Engineer: A phenylalanine sits on a helix in our target, a STAS/SEC14 domain-containing protein from Flavobacteriaceae, and a nanobody gathers several side chains around it.

The target sequence is MIHSLTNNLLAVHELDIGVFRFYPNLVISEIKEGTVVTFEKALPLFSIGMEYYDMDTSLVYISDRKNSYSIDPTLHMEAKEIFSNLIGYGVVAYNEMSRKIAALEQKFVACPMGVFNSLDEAKIWAQDLLK

The starting nanobody is QVQLVESGGGLVQAGGSLRLSCAASGLTNSNYDMGWFRQAPGKEREFVAAIFWRDVKSYADSVKGRFTISRDNSKNTQYLQMNSLKPEDTAVYYCAALARDSSGGRISFLYWGQGTQVTVSS

This is the structural model for those sequences.
């Protein structure tokens, strides 16, 4: 591996629902504790994402779940419609309950999904997808 | 100031069609995203359809194949064509617009219309 996916940070956006770090082929999110993520709450994220990624750019999204939050499960399908270039959805989970919840989400995720114990593992996985 | 005015709601029989319009005023010539949400009595507001400034469209699963969102940027107006209507589509439909800061600040503001009632009878 010559360079990591996170060597060129394009922007950090602090949105109402959390902090989002944008790289050329990768977004890493940290959602705030207690958030319920709905389409309405995700609208600014989708709008900002269109500024950084055209549909010809392969994109991986990693949710770094340092905090507990819930997501409307249909949001996964809606997000894939908006970003047809999304090729991976990674989850970093820090306890067994979070890993079990992520596994249940998989039926709603319309692209390859992975669940990891650390952000480094998720980044390695993302790099393999983007080859 | 941004104002959104919905029109086209009403009473329709199941299987029928309606076309909702949302005219926006007070928006700059910057790009913006538009959409529709709905709220039935006793339920939380839910997403219906969105059209983003690059004409990327998204639909709630419950309306896919039946509803079509479009817009006319020259009139700052979006449309929701609703076909094959069902009683469960009965709700107040709200137009929404997400205005983007063209100065590069990436600050977005979500604006709402007053809503238009759609009632689908059996």
């Amino acid at each position: 591996m010559i360079h990591s996916l996170t060597n060129n940070l394009l922007a950090v956006h602090e949105l109402d629902i959390g902090v989002f770090r944008f790289y050329p082929n990768l977004v890493i999110s940290e959602i705030k504790e207690g958030t319920v993520v709905t389409f309405e709450k995700a609208l600014p994220l989708f709008s900002i994402g269109m500024e950084y990624y055209d549909m010809d750019t392969s994109l991986v999204y990693i949710s770094d779940r340092k905090n507990s939050y819930s997501i409307d499960p249909t949001l996964h399908m809606e997000a894939k419609e908006i970003f047809s270039n999304l090729i991976g959805y990674g989850v970093v989970a820090y306890n067994e309950m979070s890993r079990k919840i992520a596994a249940l989400e998989q039926k709603f995720v319309a692209c390859p999904m992975g669940v990891f114990n650390s952000l480094d593992e998720a980044k390695i996985w993302a790099q393999d997808l983007l080859k | 100031q941004v104002q959104l005015v919905e029109s086209g709601g009403g009473l329709v029989q199941a299987g029928g069609s309606l076309r909702l319009s949302c005219a926006a005023s007070g928006l700059t010539n910057s790009n913006y995203d538009m959409g529709w949400f709905r709220q039935a009595p006793g339920k939380e507001r839910e997403f219906v359809a969105a059209i983003f400034w690059r004409d990327v469209k998204s639909y709630a699963d419950s309306v896919k194949g039946r509803f079509t969102i479009s817009r006319d940027n020259s009139k700052n107006t979006q449309y929701l064509q609703m076909n094959s209507l069902k009683p469960e589509d009965t709700a107040v439909y709200y137009c929404a617009a997400l205005a983007r800061d063209s100065s590069g600040g990436r600050i977005s503001f979500l604006y709402w219309g007053q809503g238009t009632q759609v009632t689908v009878s059996s």

How do they meet?

Analyst: That residue is the target's Phe39, part of a mostly helical site with nonpolar Leu43, Phe46, Met50 and Ile82 and acidic Glu40, Glu51 and Glu81. The nanobody covers it with CDR2, CDR3, framework residues and a little of CDR1. Numbering is sequential along each chain, with no antibody scheme. All structures and outcomes here are predictions, not measurements.

Engineer: Each trial substitutes nanobody residues in the best design so far, the parent sequence. What do Val56Ala and Leu98Phe do together?

Analyst: The pair is computed to be strongly unfavorable. In the parent, Val56 in CDR2 rests on the target's Met50 and Ile82, and Leu98 in CDR3 on its Leu43. The variant has no reliable pose. Alanine may leave a gap, or phenylalanine may crowd the helix.

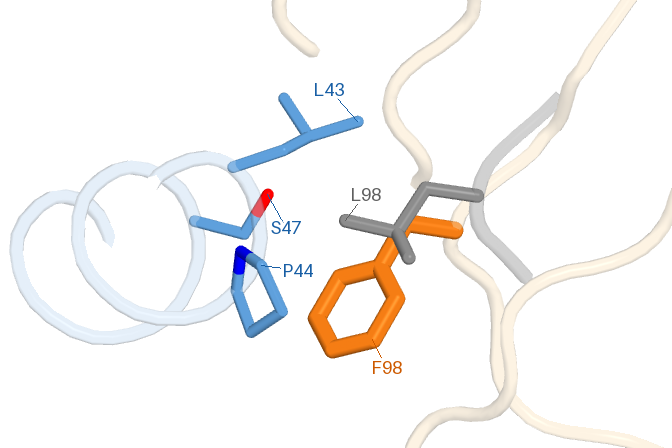
Leu98Phe beside the target's Leu43, Pro44 and Ser47, with the old side chain gray, the new one orange and target residues blue. Here and below, any dashes link polar atoms that lie close in one sampled model; only those that persist from model to model count as bonds in the text.

Engineer: What about Leu98Trp with Arg100Asn?

Analyst: That is computed to be very unfavorable, with no dependable placement. Arg100, in CDR3, has a hydrogen bond to the target's Ser47 and a salt bridge to its Glu51. Asparagine lacks that charge and tryptophan adds much bulk, so either could be responsible.

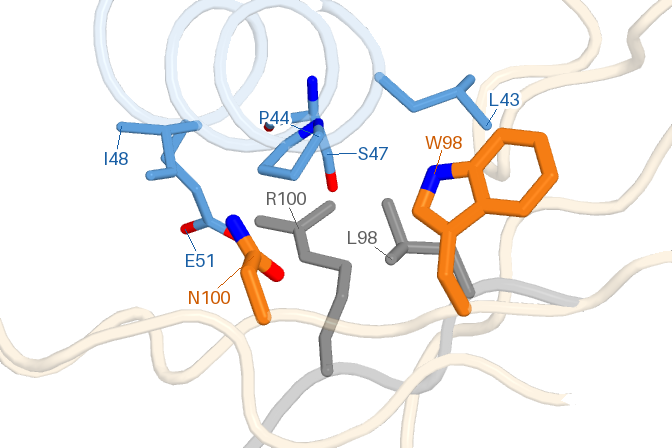
Leu98Trp and Arg100Asn, overlaid on the parent's pose near the target's Leu43, Ser47 and Glu51.

Engineer: And Asp33Thr with Phe52Arg?

Analyst: The result is computed to be heavily unfavorable. Asp33 in CDR1 hydrogen-bonds to the target's Ser47, while Phe52 in CDR2 lies against its Leu43, Phe46, Met50 and Ile82. A charge would plausibly suit that greasy patch poorly, but the pose becomes uncertain and neither substitution is isolated.

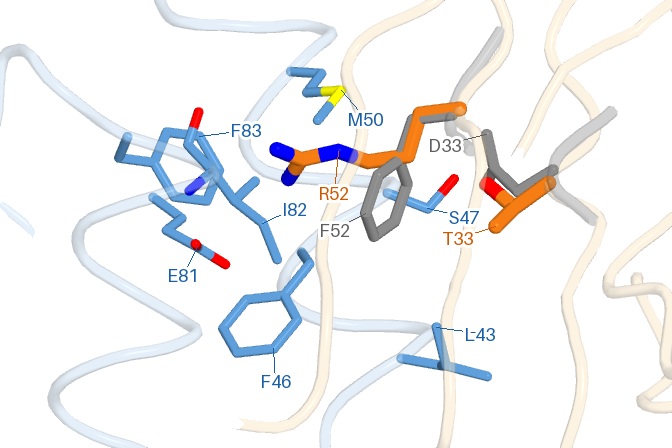
Asp33Thr and Phe52Arg, overlaid on the parent's pose by the target's Phe46, Ser47 and Met50.

Engineer: How does Leu98Ser fare alone?

Analyst: It is computed to be sharply unfavorable, and no convincing complex forms. A small polar serine probably cannot replace leucine's hydrophobic contact with the target's Leu43.

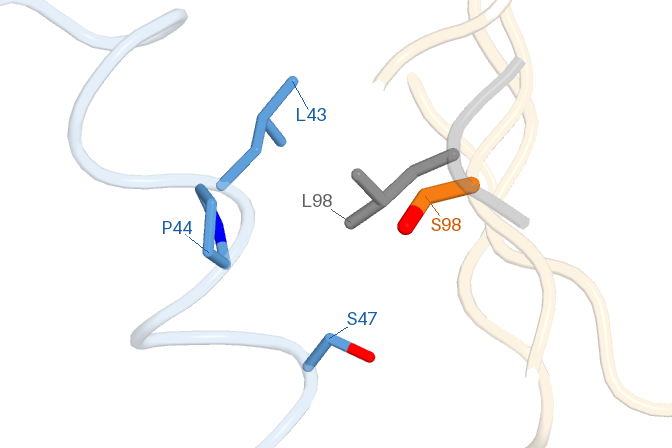
Leu98Ser beside the target's Leu43, Pro44 and Ser47.

Engineer: What happens with Ala50Ile and Phe52Leu?

Analyst: Together they are computed to be strongly unfavorable, leaving the docking unresolved. Ala50 in CDR2 touches the target's Phe39, where isoleucine may not fit, and leucine may cover less of the patch under Phe52.

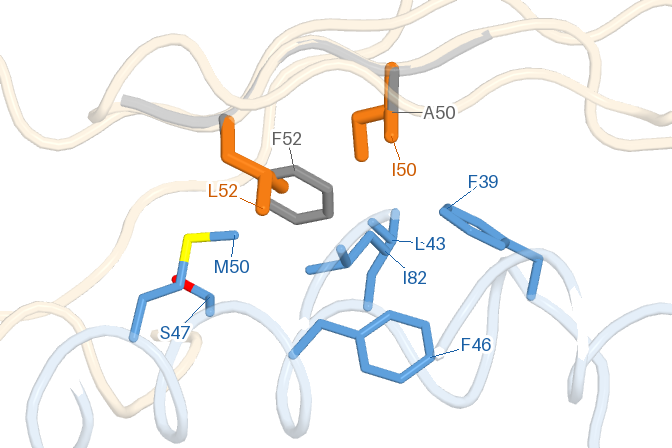
Ala50Ile and Phe52Leu, overlaid on the parent's pose near the target's Phe39, Leu43 and Ile82.

Engineer: And Arg54Trp with Arg100His?

Analyst: This is computed to be unfavorable by a wide margin. Arg54 in CDR2 only grazes the target's Met50 and Asp54, while Arg100 pairs with its Glu51. Losing two positive charges near acids might matter, though no trustworthy pose is available to show it.

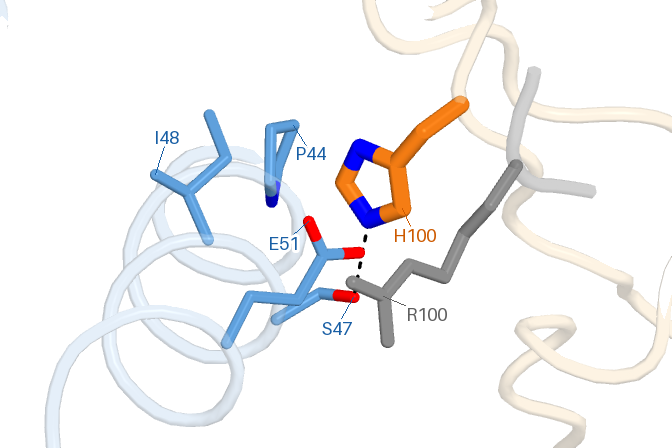
Arg100His near the target's Ser47, Ile48 and Glu51.

Engineer: What comes of Phe52Asp with Arg100Tyr?

Analyst: They are computed to be very unfavorable, with no settled pose. Aspartate would put a carboxylate on the target's nonpolar patch, and tyrosine gives up the salt bridge to its Glu51. This trial cannot separate those effects.

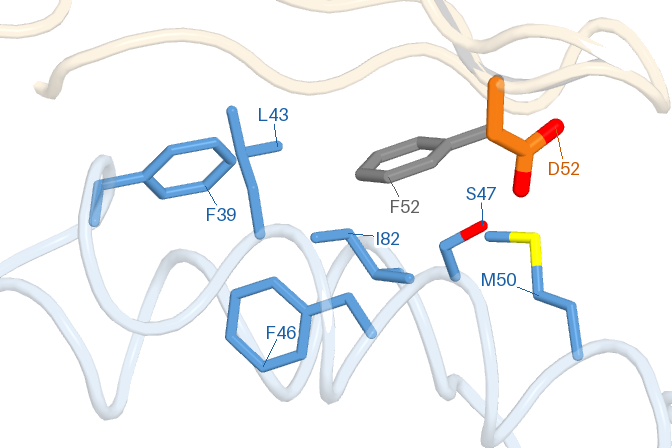
Phe52Asp, overlaid on the parent's pose among the target's Leu43, Phe46, Met50 and Ile82.

Engineer: What about Leu98Val?

Analyst: It is computed to be favorable and enters the parent sequence. Valine keeps the contact with the target's Leu43 and adds one with its Ser47, while the nanobody's framework Phe37 now reaches the target's Phe39. I infer that a compact side chain lets the surfaces settle together, provided it is nonpolar, unlike serine.

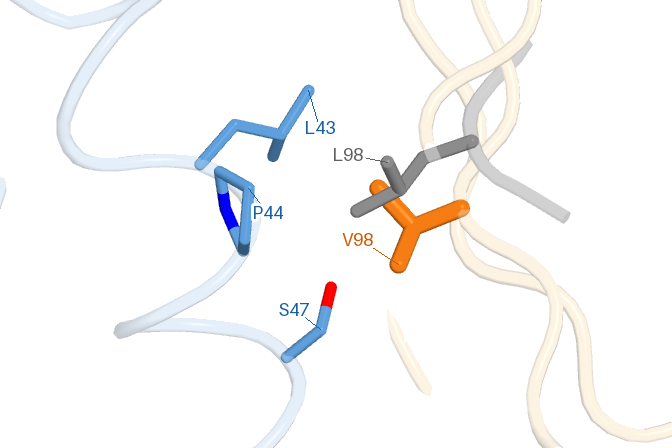
Leu98Val beside the target's Leu43, Pro44 and Ser47.

Engineer: How does Lys57Phe compare with that parent?

Analyst: It is computed to be unfavorable. Lys57 in CDR2 brushes the target's Glu81, whereas phenylalanine finds no lasting contact. The nanobody's Ser58 also loses its hydrogen bond to Glu81, so the lysine may help hold this edge near the acid.

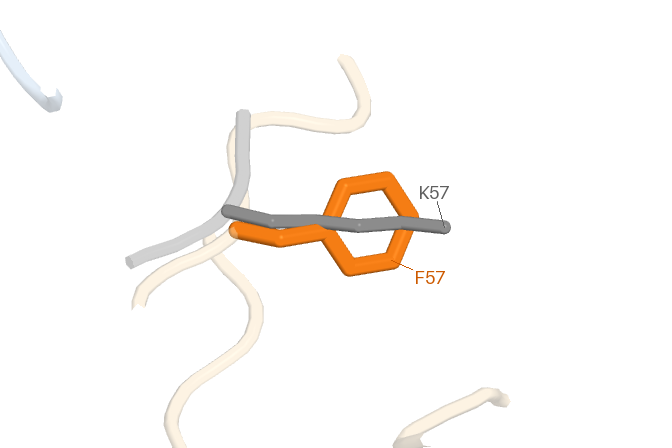
Lys57Phe, with no target residue close enough to draw.

Engineer: And Arg100Tyr by itself?

Analyst: It is computed to be roughly neutral, so the parent stays. Tyrosine only skims the target's Ser47 and Glu51, giving up arginine's hydrogen bond and salt bridge. Those bonds appear dispensable, which points to Phe52Asp as the problem in the earlier pair, although that parent still had Leu98.

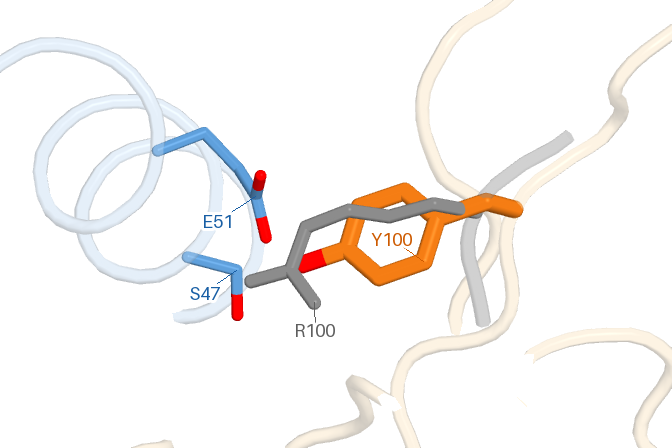
Arg100Tyr beside the target's Ser47 and Glu51.

Engineer: What do Ala50Gly and Ser58Asp do?

Analyst: The combination is computed to be heavily unfavorable, and its placement is uncertain. Both CDR2 residues touch the target's Phe39 in the parent, and Ser58 also meets its Ile82 and hydrogen-bonds to its Glu81. Glycine removes a packing methyl group, and aspartate could repel the glutamate. Either may contribute.

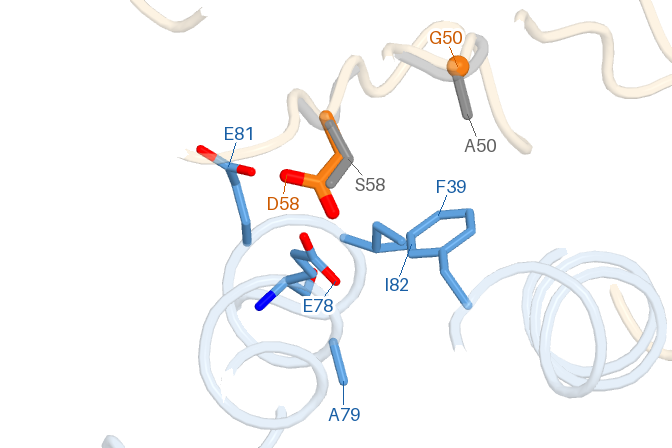
Ala50Gly and Ser58Asp, overlaid on the parent's pose near the target's Phe39, Glu81 and Ile82.

Engineer: What about Leu110Lys?

Analyst: This substitution is computed to be strongly unfavorable, with no credible pose. Leu110 in CDR3 has only marginal contact with the target's Glu40 and Leu43, which doesn't explain so large a loss. It may support the loop's shape.

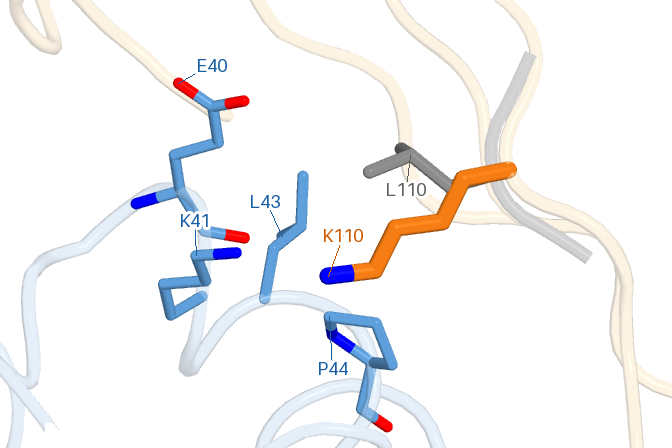
Leu110Lys, overlaid on the parent's pose near the target's Glu40, Lys41 and Leu43.

Engineer: How does Phe52Ile fare?

Analyst: It is computed to be sharply unfavorable. The parent's Phe52 spans the target's Phe39, Leu43, Phe46, Met50 and Ile82, and with isoleucine no reliable complex emerges. Hydrophobicity alone seems insufficient. The broad, flat ring probably matters, consistent with the arginine, leucine and aspartate variants.

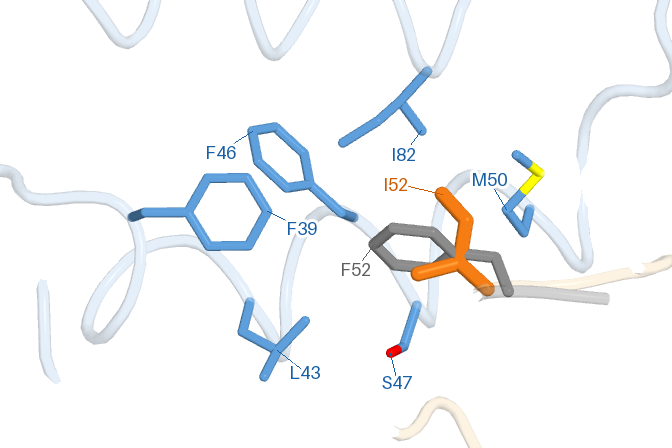
Phe52Ile, overlaid on the parent's pose among the target's Phe39, Leu43, Phe46, Met50 and Ile82.

Engineer: And Trp53Arg?

Analyst: That is computed to be favorable, and it joins Val98 in the parent sequence. Tryptophan at this CDR2 position hardly reaches the target's Met50 and Glu51, while arginine lies against both. Its long, flexible chain and positive tip plausibly suit a methionine beside an acid.

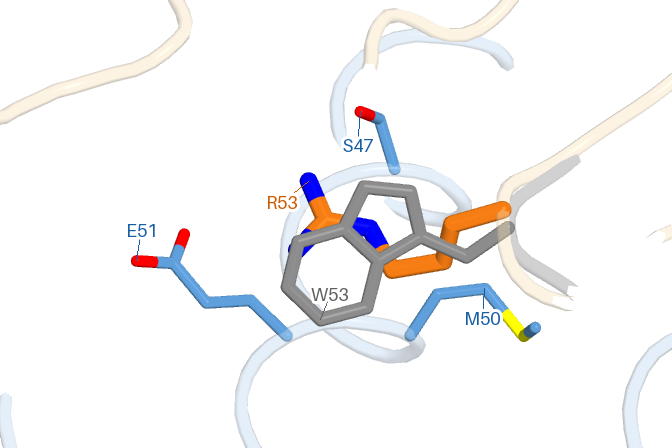
Trp53Arg beside the target's Ser47, Met50 and Glu51.

Engineer: What happens with Arg53Val and Ile107Arg?

Analyst: The pair is computed to be unfavorable and is dropped. Valine keeps the target's Met50 but loses its Glu51. In CDR3, residue 107 trades faint contact with the target's Leu15 and Ile48 for faint contact with its His13. The nanobody's Arg100 regains a hydrogen bond to the target's Ser47, without making up the difference. Valine's shorter reach may matter, but it isn't isolated.

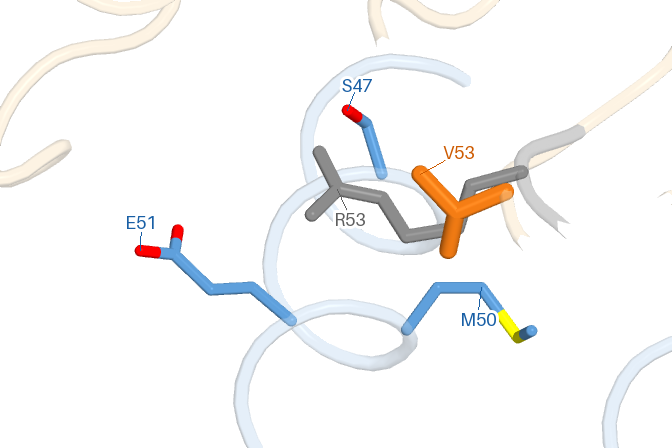
Arg53Val beside the target's Ser47, Met50 and Glu51.

Engineer: What about Arg100Leu with Ser108Pro?

Analyst: They are computed to be favorable, and both are kept. Neither CDR3 residue holds a steady target contact in this parent. Now Leu100 rests on the target's Ser47, Ile48 and Glu51, and Pro108 on its Leu15, Pro44 and Ile48. The nanobody's Arg53 gains a salt bridge to Glu51 and its Arg106 meets the target's Glu51 and Tyr52, though Phe52 loses touch with Ser47. Added nonpolar coverage and a stiffer loop could explain the gain, but neither substitution earns the credit alone.

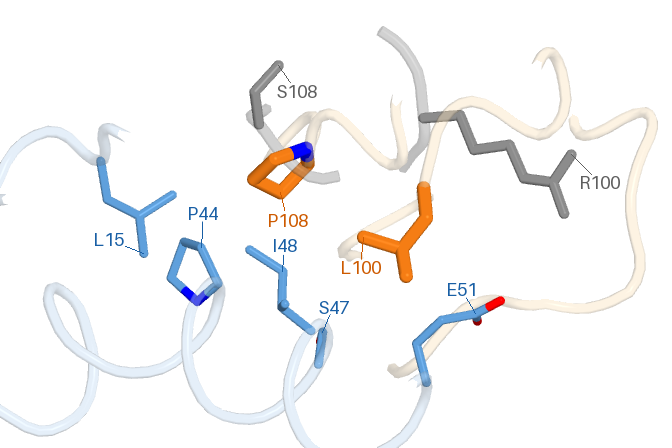
Arg100Leu and Ser108Pro near the target's Leu15, Pro44, Ser47, Ile48 and Glu51.

Engineer: Which design is best overall?

Analyst: The one carrying Trp53Arg, Leu98Val, Arg100Leu and Ser108Pro. It is computed to be far more favorable than the start, with a confidently modelled interface.

Its sequence is QVQLVESGGGLVQAGGSLRLSCAASGLTNSNYDMGWFRQAPGKEREFVAAIFRRDVKSYADSVKGRFTISRDNSKNTQYLQMNSLKPEDTAVYYCAAVALDSSGGRIPFLYWGQGTQVTVSS

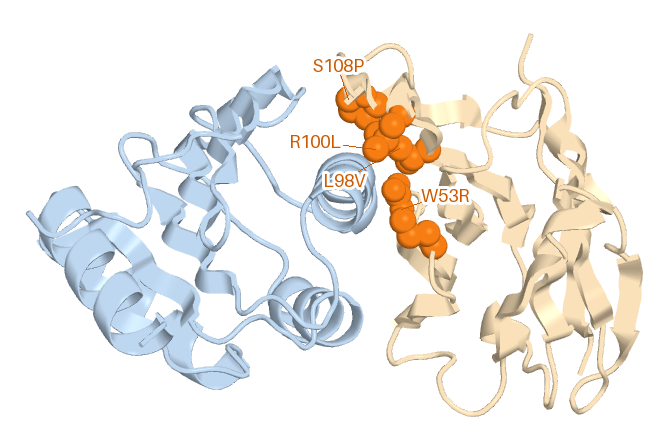
The final complex, with the target pale blue, the nanobody pale orange and side chains that differ from the start as orange spheres.

Engineer: So what does this target want from a binder?

Analyst: The predictions favor closely fitted nonpolar side chains bordered by partners for the acids. On the nanobody, that means aromatic Phe52 over the target's Leu43, Phe46, Met50 and Ile82, and compact, hydrophobic Val98 against its Leu43. Leu100 and Pro108, as a pair, cover the target's Ile48 region. The nanobody's Phe37, Phe47 and Ala50 surround the target's Phe39, though none is varied alone.

Around the edge, the modelled nanobody offers Arg53 and Arg106 to the target's Glu51, Arg45 to its Glu40, and Ser58 and Lys64 to its Glu81. The predictions argue against giving up the ring at nanobody position 52, and against serine at 98, phenylalanine at 57 or lysine at 110. Bulky aromatics at 98 and aspartate at 58 also look risky, though that evidence comes only from paired substitutions.